A tyrosine on a helix marks the binding site of the target, a bacterial anticodon-binding domain-containing protein. The site also takes in neighbouring strands and a loop bearing two leucines, an asparagine and a lysine. The binder is a nanobody (VHH). All structures and effects on binding are computational predictions, not measurements.

Target sequence: MIEPTFGVERSLLAAVTSAYTEEKVGNESRVVMKFPKNLAPVKIAVFPLLKNKPKLVEKAHEIFNTLKEDYMCEFDDNGNIGKRYRRQDEIGTPYCITIDFDTLDDKTVTVRDRNTMKQERVKITDLKAFFEKSF

Starting nanobody: QWQLVESGGGLVQAGGSLRLSCTASGFTSGPDLMGWYRQTAGNEREWVALIWIDGGASYADSVKGRFTISRDNAKNTVYLQMNSLKPEDTAVYYCTAVGRPPGAPDGDRYWGQGTPVTVSS

This is the structural model for those sequences.
């Protein structure tokens, strides 16, 4: 009999249903999966602001390769940044990192919090400590 | 074809307030990122405040608590409310936008012409 299979599927559906949230953002809405941060399938997404800027993409890959040693990470350079944030909200990724033009000058990135949508600038050298406190 | 049109600059006494605005026209979808940089004579442009299309904002340390950035996505307009202004805030303020206007091959960063702000003692 396949009783354990039925139990796992219903528990997964309940977890997905419990995390599923629709929120108003101005005149629009977003779908966000509010998994506990430690349980999210992807922990950190890493984005170059623009994919046609080789220095941004190269720096984003460096950061991605460093962080994926300790966390389940995803790299995404497809589409505009707003669509990328939406995709990550929909799979419950707690943090998105964006490498932008200022990163090349001052070695800071933005870190976006899934729950609040607020972003702060964090030095690249401080990212490990930041995420150790967050997970 | 595309434009960043700034307004709201001028002369103000220390402690006063100004509200800058900048409208991005010619973008079929709103710019992913809008914001403000400023430049004083003889120096490089420095960022002041940035706001992403989803409303996330970040501020330079020198303006936190005094400046508030917001955007109206229906109008593709970014606003900078500048309160408790100091003489050190005197600069040319440049609107910036990151996105892809129609006809552009790729996304890029675009700049306005700048609007002068002078804060007198």
């Amino acid at each position: 009999m396949i009783e354990p299979t039925f139990g796992v599927e219903r528990s997964l559906l309940a977890a997905v249903t419990s995390a599923y949230t629709e929120e108003k953002v101005g005149n629009e809405s977003r779908v966000v999966m509010k998994f506990p941060k430690n349980l999210a399938p992807v922990k950190i997404a890493v984005f170059p602001l623009l994919k046609n800027k080789p220095k941004l993409v190269e720096k984003a890959h460096e950061i991605f390769n460093t962080l994926k040693e300790d966390y389940m990470c995803e790299f995404d350079d497809n589409g505009n940044i707003g669509k990328r944030y939406r995709r990550q909200d929909e799979i419950g990724t707690p943090y998105c990192i964006t490498i932008d033009f200022d990163t090349l000058d001052d070695k800071t990135v933005t870190v976006r919090d899934r729950n609040t949508m607020k972003q702060e600038r964090v030095k690249i050298t401080d990212l490990k400590a930041f995420f150790e406190k967050s997970f | 074809q595309w434009q960043l049109v700034e307004s709201g600059g001028g002369l103000v006494q220390a402690g006063g307030s100004l509200r800058l605005s900048c409208t991005a026209s010619g973008f079929t979808s709103g710019p992913d990122l809008m914001g403000w940089y400023r430049q004083t004579a003889g120096n490089e442009r420095e960022w002041v405040a940035l706001i992403w299309i989803d409303g996330g904002a970040s501020y330079a340390d020198s303006v936190k608590g005094r400046f508030t950035i917001s955007r109206d996505n229906a109008k593709n307009t970014v606003y900078l409310q500048m309160n408790s202004l100091k003489p050190e805030d005197t600069a040319v303020y440049y609107c910036t936008a990151v996105g892809r206007p129609p006809g552009a091959p790729d996304g890029d960063r675009y700049w306005g012409q700048g609007t002068p702000v002078t804060v007198s003692s």

Numbering runs sequentially along each chain and follows no antibody scheme. Each round mutates the parent, the best nanobody so far.

## Round 1: positions 29 and 109

Ser29 to Thr in CDR1 and Arg109 to Lys in CDR3 give a variant predicted to perform worse than the parent. In the parent, Ser29 has no lasting target contact, while Arg109 rests against target Phe101. Lysine keeps the charge but lacks the flat guanidinium group that may suit this ring. The variant cannot be placed reliably, however, and neither mutation is tested alone.

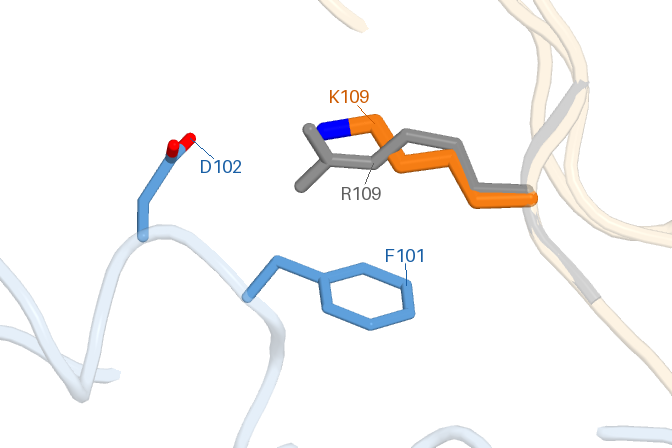
Arg109 to Lys overlaid on the parent's pose, with the old side chain gray, the new one orange, and target Phe101 and Asp102 blue. Throughout, dashed lines are the polar contacts of just the one model drawn; a bond that most other predictions lack is treated as absent in the text.

## Round 2: positions 106 and 107

With Asp106 to His and Gly107 to Ile in CDR3, the nanobody is expected to associate far less readily than the parent. Both original residues meet target Asn52, Asp106 through packing and Gly107 through a backbone hydrogen bond. No dependable binding geometry emerges for the variant, perhaps because bulkier side chains distort this stretch of CDR3.

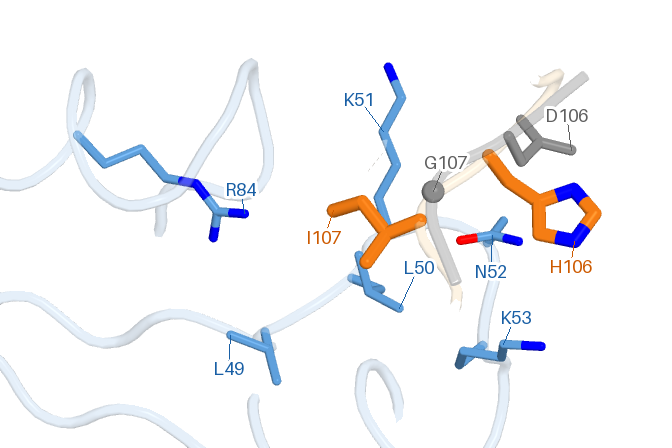
Asp106 to His and Gly107 to Ile on the parent's pose, near target Leu49 through Lys53.

## Round 3: position 52

Predicted affinity for Trp52 to Ile in CDR2 is severely compromised. The tryptophan lies against target Ile81, Tyr85, Thr110 and Gln119, bridging helix and strands, and hydrogen bonds to Tyr85. The variant's contacts are uncertain, but a short, branched side chain probably cannot cover this surface as a ring does.

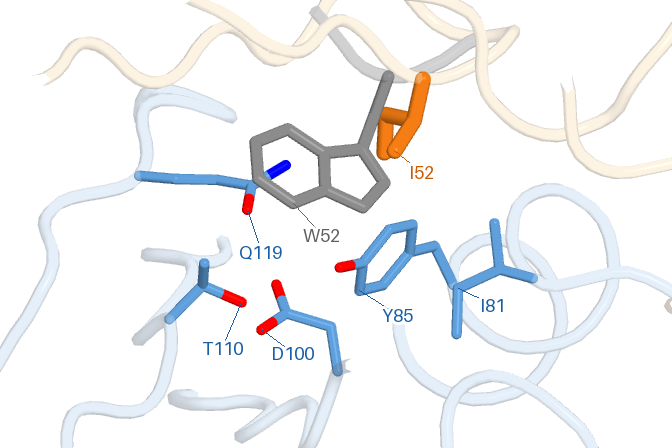
Trp52 to Ile among target Ile81, Tyr85, Thr110 and Gln119.

## Round 4: positions 52 and 56

The variant pairing Trp52 to Phe with Gly56 to Met is computed to perform worse than the parent. In the parent's CDR2, Trp52 sits against target Tyr85 and its neighbours, while Gly56 only grazes target Met117 and Gln119. The variant has no trustworthy placement, and this round alone cannot separate the smaller ring from the added methionine.

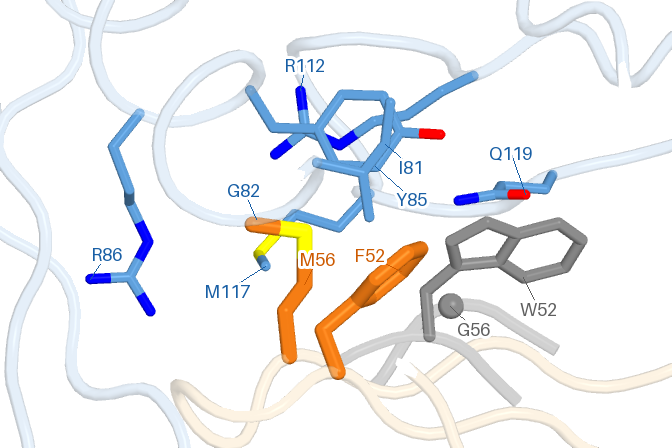
Trp52 to Phe and Gly56 to Met, with target Ile81, Tyr85, Met117 and Gln119.

## Round 5: position 52

Trp52 to Phe alone is predicted to associate more readily than the parent and is carried forward. Phe52 keeps target Ile81, Tyr85 and Gln119, exchanges Thr110 for Thr98, and gives up the hydrogen bond to Tyr85. Binder Asp54 also gains contact with target Met117. The smaller ring seems to fit well enough to make that bond dispensable, which points to Gly56 to Met as the liability in round 4.

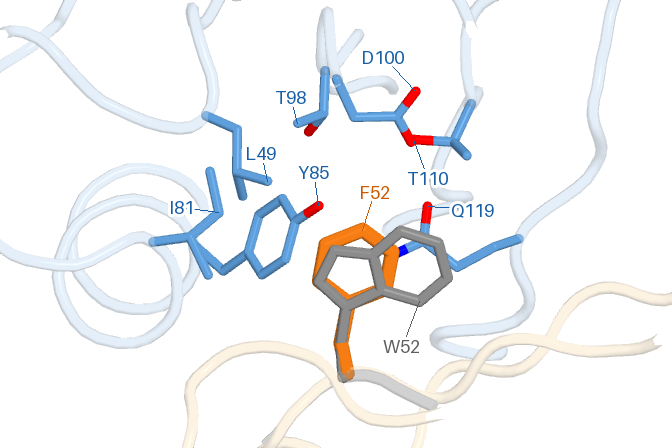
Trp52 to Phe among target Ile81, Tyr85, Thr98, Thr110 and Gln119.

## Round 6: positions 106 and 109

Asp106 to Asn with Arg109 to Leu sharply lowers modelled affinity. The parent's residues touch target Asn52 and Phe101, respectively, whereas the variant finds no convincing orientation. Removing both charges may unsettle CDR3 or its fit, although the share of each mutation is unknown.

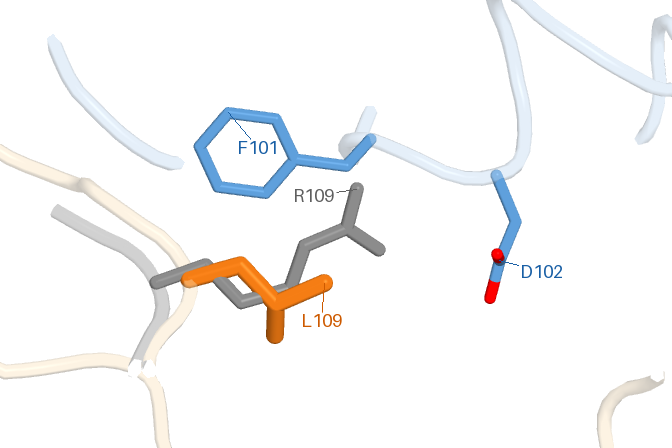
Arg109 to Leu on the parent's pose, beside target Phe101 and Asp102.

## Round 7: positions 52 and 57

Phe52 to Val with Ala57 to Gln is predicted to perform far worse than the parent. Phe52 covers the patch around target Tyr85, and Ala57, also in CDR2, forms a backbone-to-backbone hydrogen bond with target Gln119. The new contacts cannot be assigned. Loss of the ring is a plausible cause, as with isoleucine in round 3, but the glutamine may contribute.

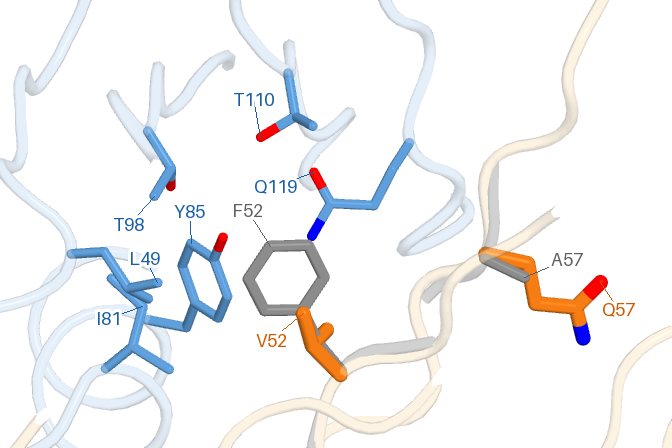
Phe52 to Val and Ala57 to Gln on the parent's pose, with target Ile81, Tyr85 and Gln119.

## Round 8: positions 98 and 108

With Val98 to Pro and Asp108 to Ile in CDR3, association is expected to be much poorer than for the parent. Val98 nestles against target Leu49 and Leu50, and Asp108 forms a salt bridge with target Lys53. The variant cannot be positioned with confidence. Isoleucine offers no charge to pair with the lysine, and proline may strain the backbone.

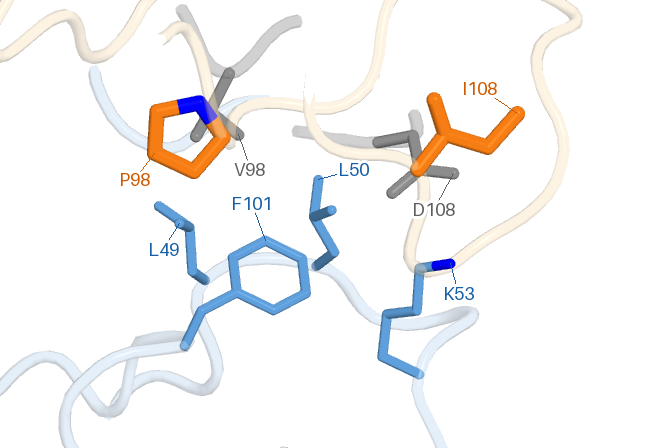
Val98 to Pro and Asp108 to Ile on the parent's pose, near target Leu49, Leu50 and Lys53.

## Round 9: positions 32 and 108

Computed affinity for Asp32 to Pro with Asp108 to Gln is heavily compromised. Asp32 in CDR1 leans on target Asn80 and Ile81, and Asp108 pairs with target Lys53. The variant's arrangement is unresolved, but either a constrained CDR1 or the missing charge at position 108 could account for the loss.

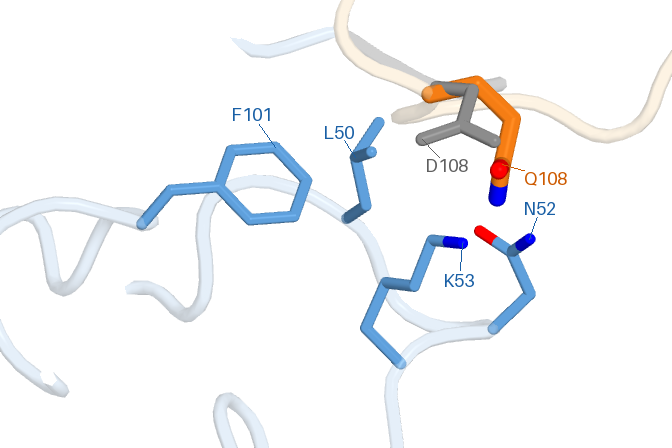
Asp108 to Gln on the parent's pose, near target Leu50, Asn52 and Lys53.

## Round 10: positions 30 and 54

Gly30 to Pro with Asp54 to Gly is predicted to perform about on par with the parent, which is retained. Position 30 in CDR1 makes no persistent contact in either form. In CDR2, Asp54 has a salt bridge to target Arg112 and packs against Met117, whereas Gly54 merely brushes target Val25 and Met117. The contacts do not explain why this loss is tolerated.

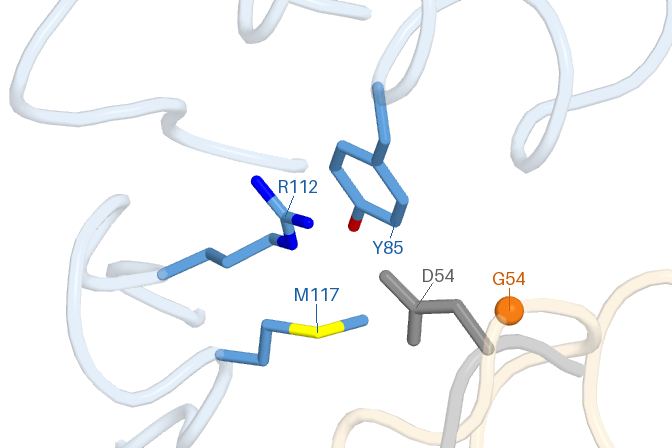
Asp54 to Gly beside target Tyr85, Arg112 and Met117.

## Round 11: positions 98 and 106

The variant with Val98 to Glu and Asp106 to Ser is modelled to associate far less readily than the parent. It has no reliable placement to compare with the parent's contacts at target Leu49, Leu50 and Asn52. A carboxylate beside two leucines is likely to be costly, though the serine may also matter.

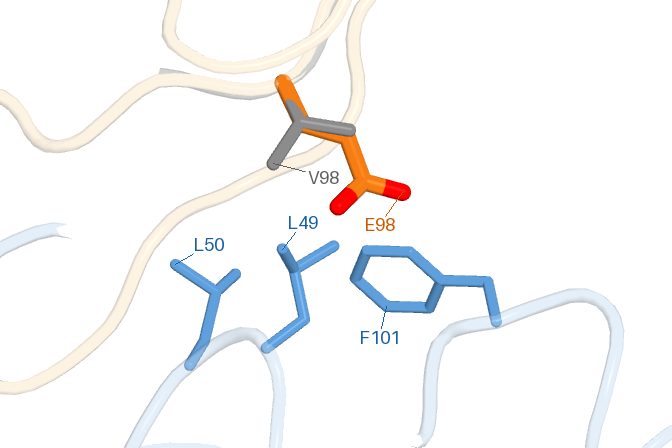
Val98 to Glu on the parent's pose, near target Leu49, Leu50 and Phe101.

## Round 12: position 105

Pro105 to Asp leaves predicted affinity essentially unaltered and is not kept. Neither residue engages the target consistently, which may be why this CDR3 position accepts such different chemistry.

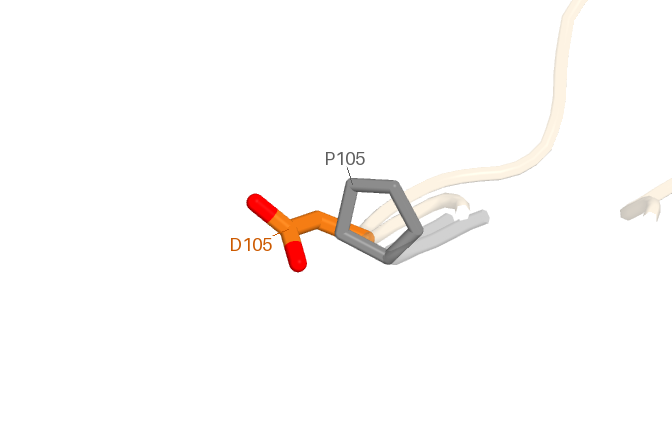
Pro105 to Asp, with no target residue close enough to draw.

## Round 13: positions 34 and 58

Met34 to Phe with Ser58 to Val is predicted to perform far better than the parent, and both mutations are carried forward. In CDR2, Ser58 touches only target Gln119, while Val58 also reaches Thr110 and Glu120. Binder Asp54 loses its contact with target Met117. Valine's methyl groups may fit the strand surface more fully. Position 34 in CDR1 has no stable target contact before or after, but could act within the nanobody, so neither mutation can take sole credit.

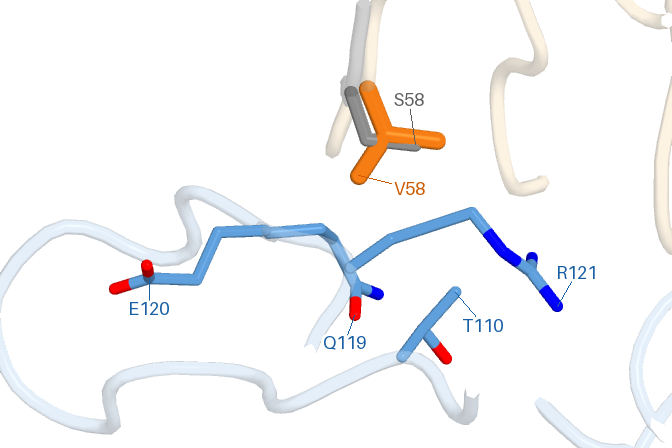
Ser58 to Val beside target Thr110, Gln119, Glu120 and Arg121.

## Round 14: positions 54 and 58

With Asp54 to Arg and Val58 to Ile, the nanobody is expected to associate much less readily than the parent. Asp54 in this parent touches target Tyr85 and pairs with Arg112, and Val58 lies on the target strands. The variant lacks a credible bound geometry. Since glycine is tolerated at position 54 in round 10, charge repulsion or crowding is a likelier cause than the lost salt bridge alone. Isoleucine may also overfill position 58.

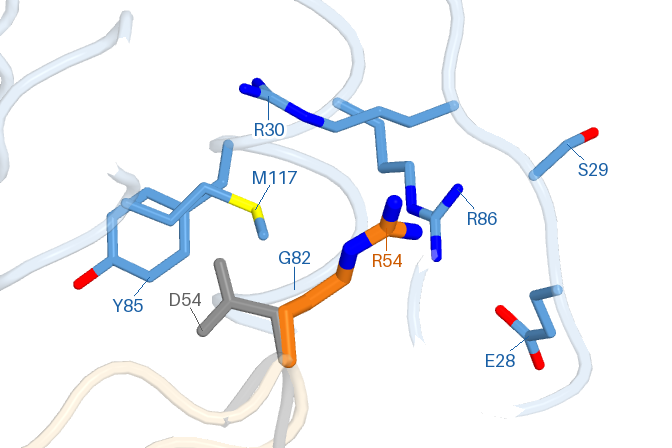
Asp54 to Arg on the parent's pose, near target Arg30, Tyr85, Arg86 and Met117.

## Round 15: positions 52 and 58

Predicted affinity for Phe52 to Met with Val58 to Asn is greatly reduced. Phe52 in this parent contacts target Tyr85, Thr110 and Gln119, of which Met52 keeps only Tyr85. Asn58 just skims target Thr110, Gln119, Glu120 and Arg121, in place of valine's packing on the first three. The thinner CDR2 interface apparently outweighs a new contact between binder Val98 and target Phe101.

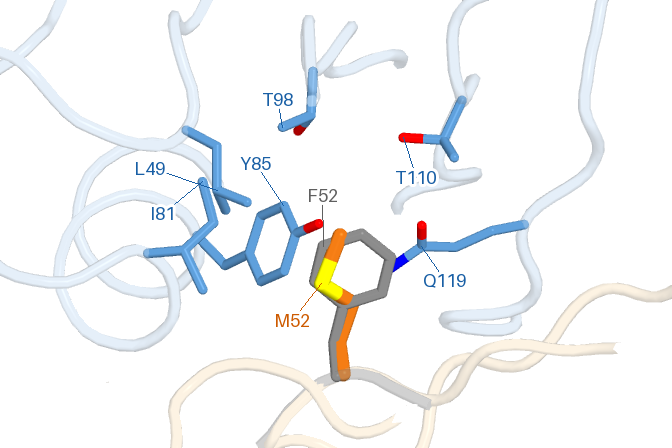
Phe52 to Met among target Ile81, Tyr85, Thr110 and Gln119.

## Final design and target preferences

The best design is the round 13 variant, carrying Met34 to Phe, Trp52 to Phe and Ser58 to Val. It is predicted to bind far better than the start, and its interface is modelled with moderate confidence.

Final nanobody: QWQLVESGGGLVQAGGSLRLSCTASGFTSGPDLFGWYRQTAGNEREWVALIFIDGGAVYADSVKGRFTISRDNAKNTVYLQMNSLKPEDTAVYYCTAVGRPPGAPDGDRYWGQGTPVTVSS

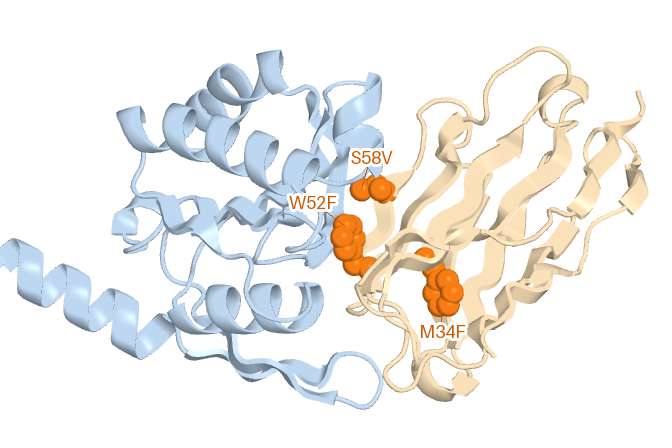
The final complex, with the target pale blue, the nanobody pale orange and the side chains changed from the start as orange spheres.

The predictions favor an aromatic ring at binder position 52 against target Tyr85, with phenylalanine ahead of tryptophan. They also favor a compact nonpolar valine at 58 on the target strands, tested together with Phe34.

In CDR3 they favor keeping nonpolar Val98 on target Leu49 and Leu50, Asp106 and Gly107 at target Asn52, acidic Asp108 opposite target Lys53, and Arg109 on target Phe101, although this evidence comes from paired mutations. Binder Asp32 adds contact with target Asn80 and Ile81. Framework Tyr37 and Trp47, never varied, meet target Asp102, and Trp47 also reaches target Arg121.

The predictions disfavor aliphatic residues at 52 and methionine at 56. Less certainly, they weigh against arginine at 54, isoleucine or asparagine at 58, proline or glutamate at 98, and loss of the charge at 108.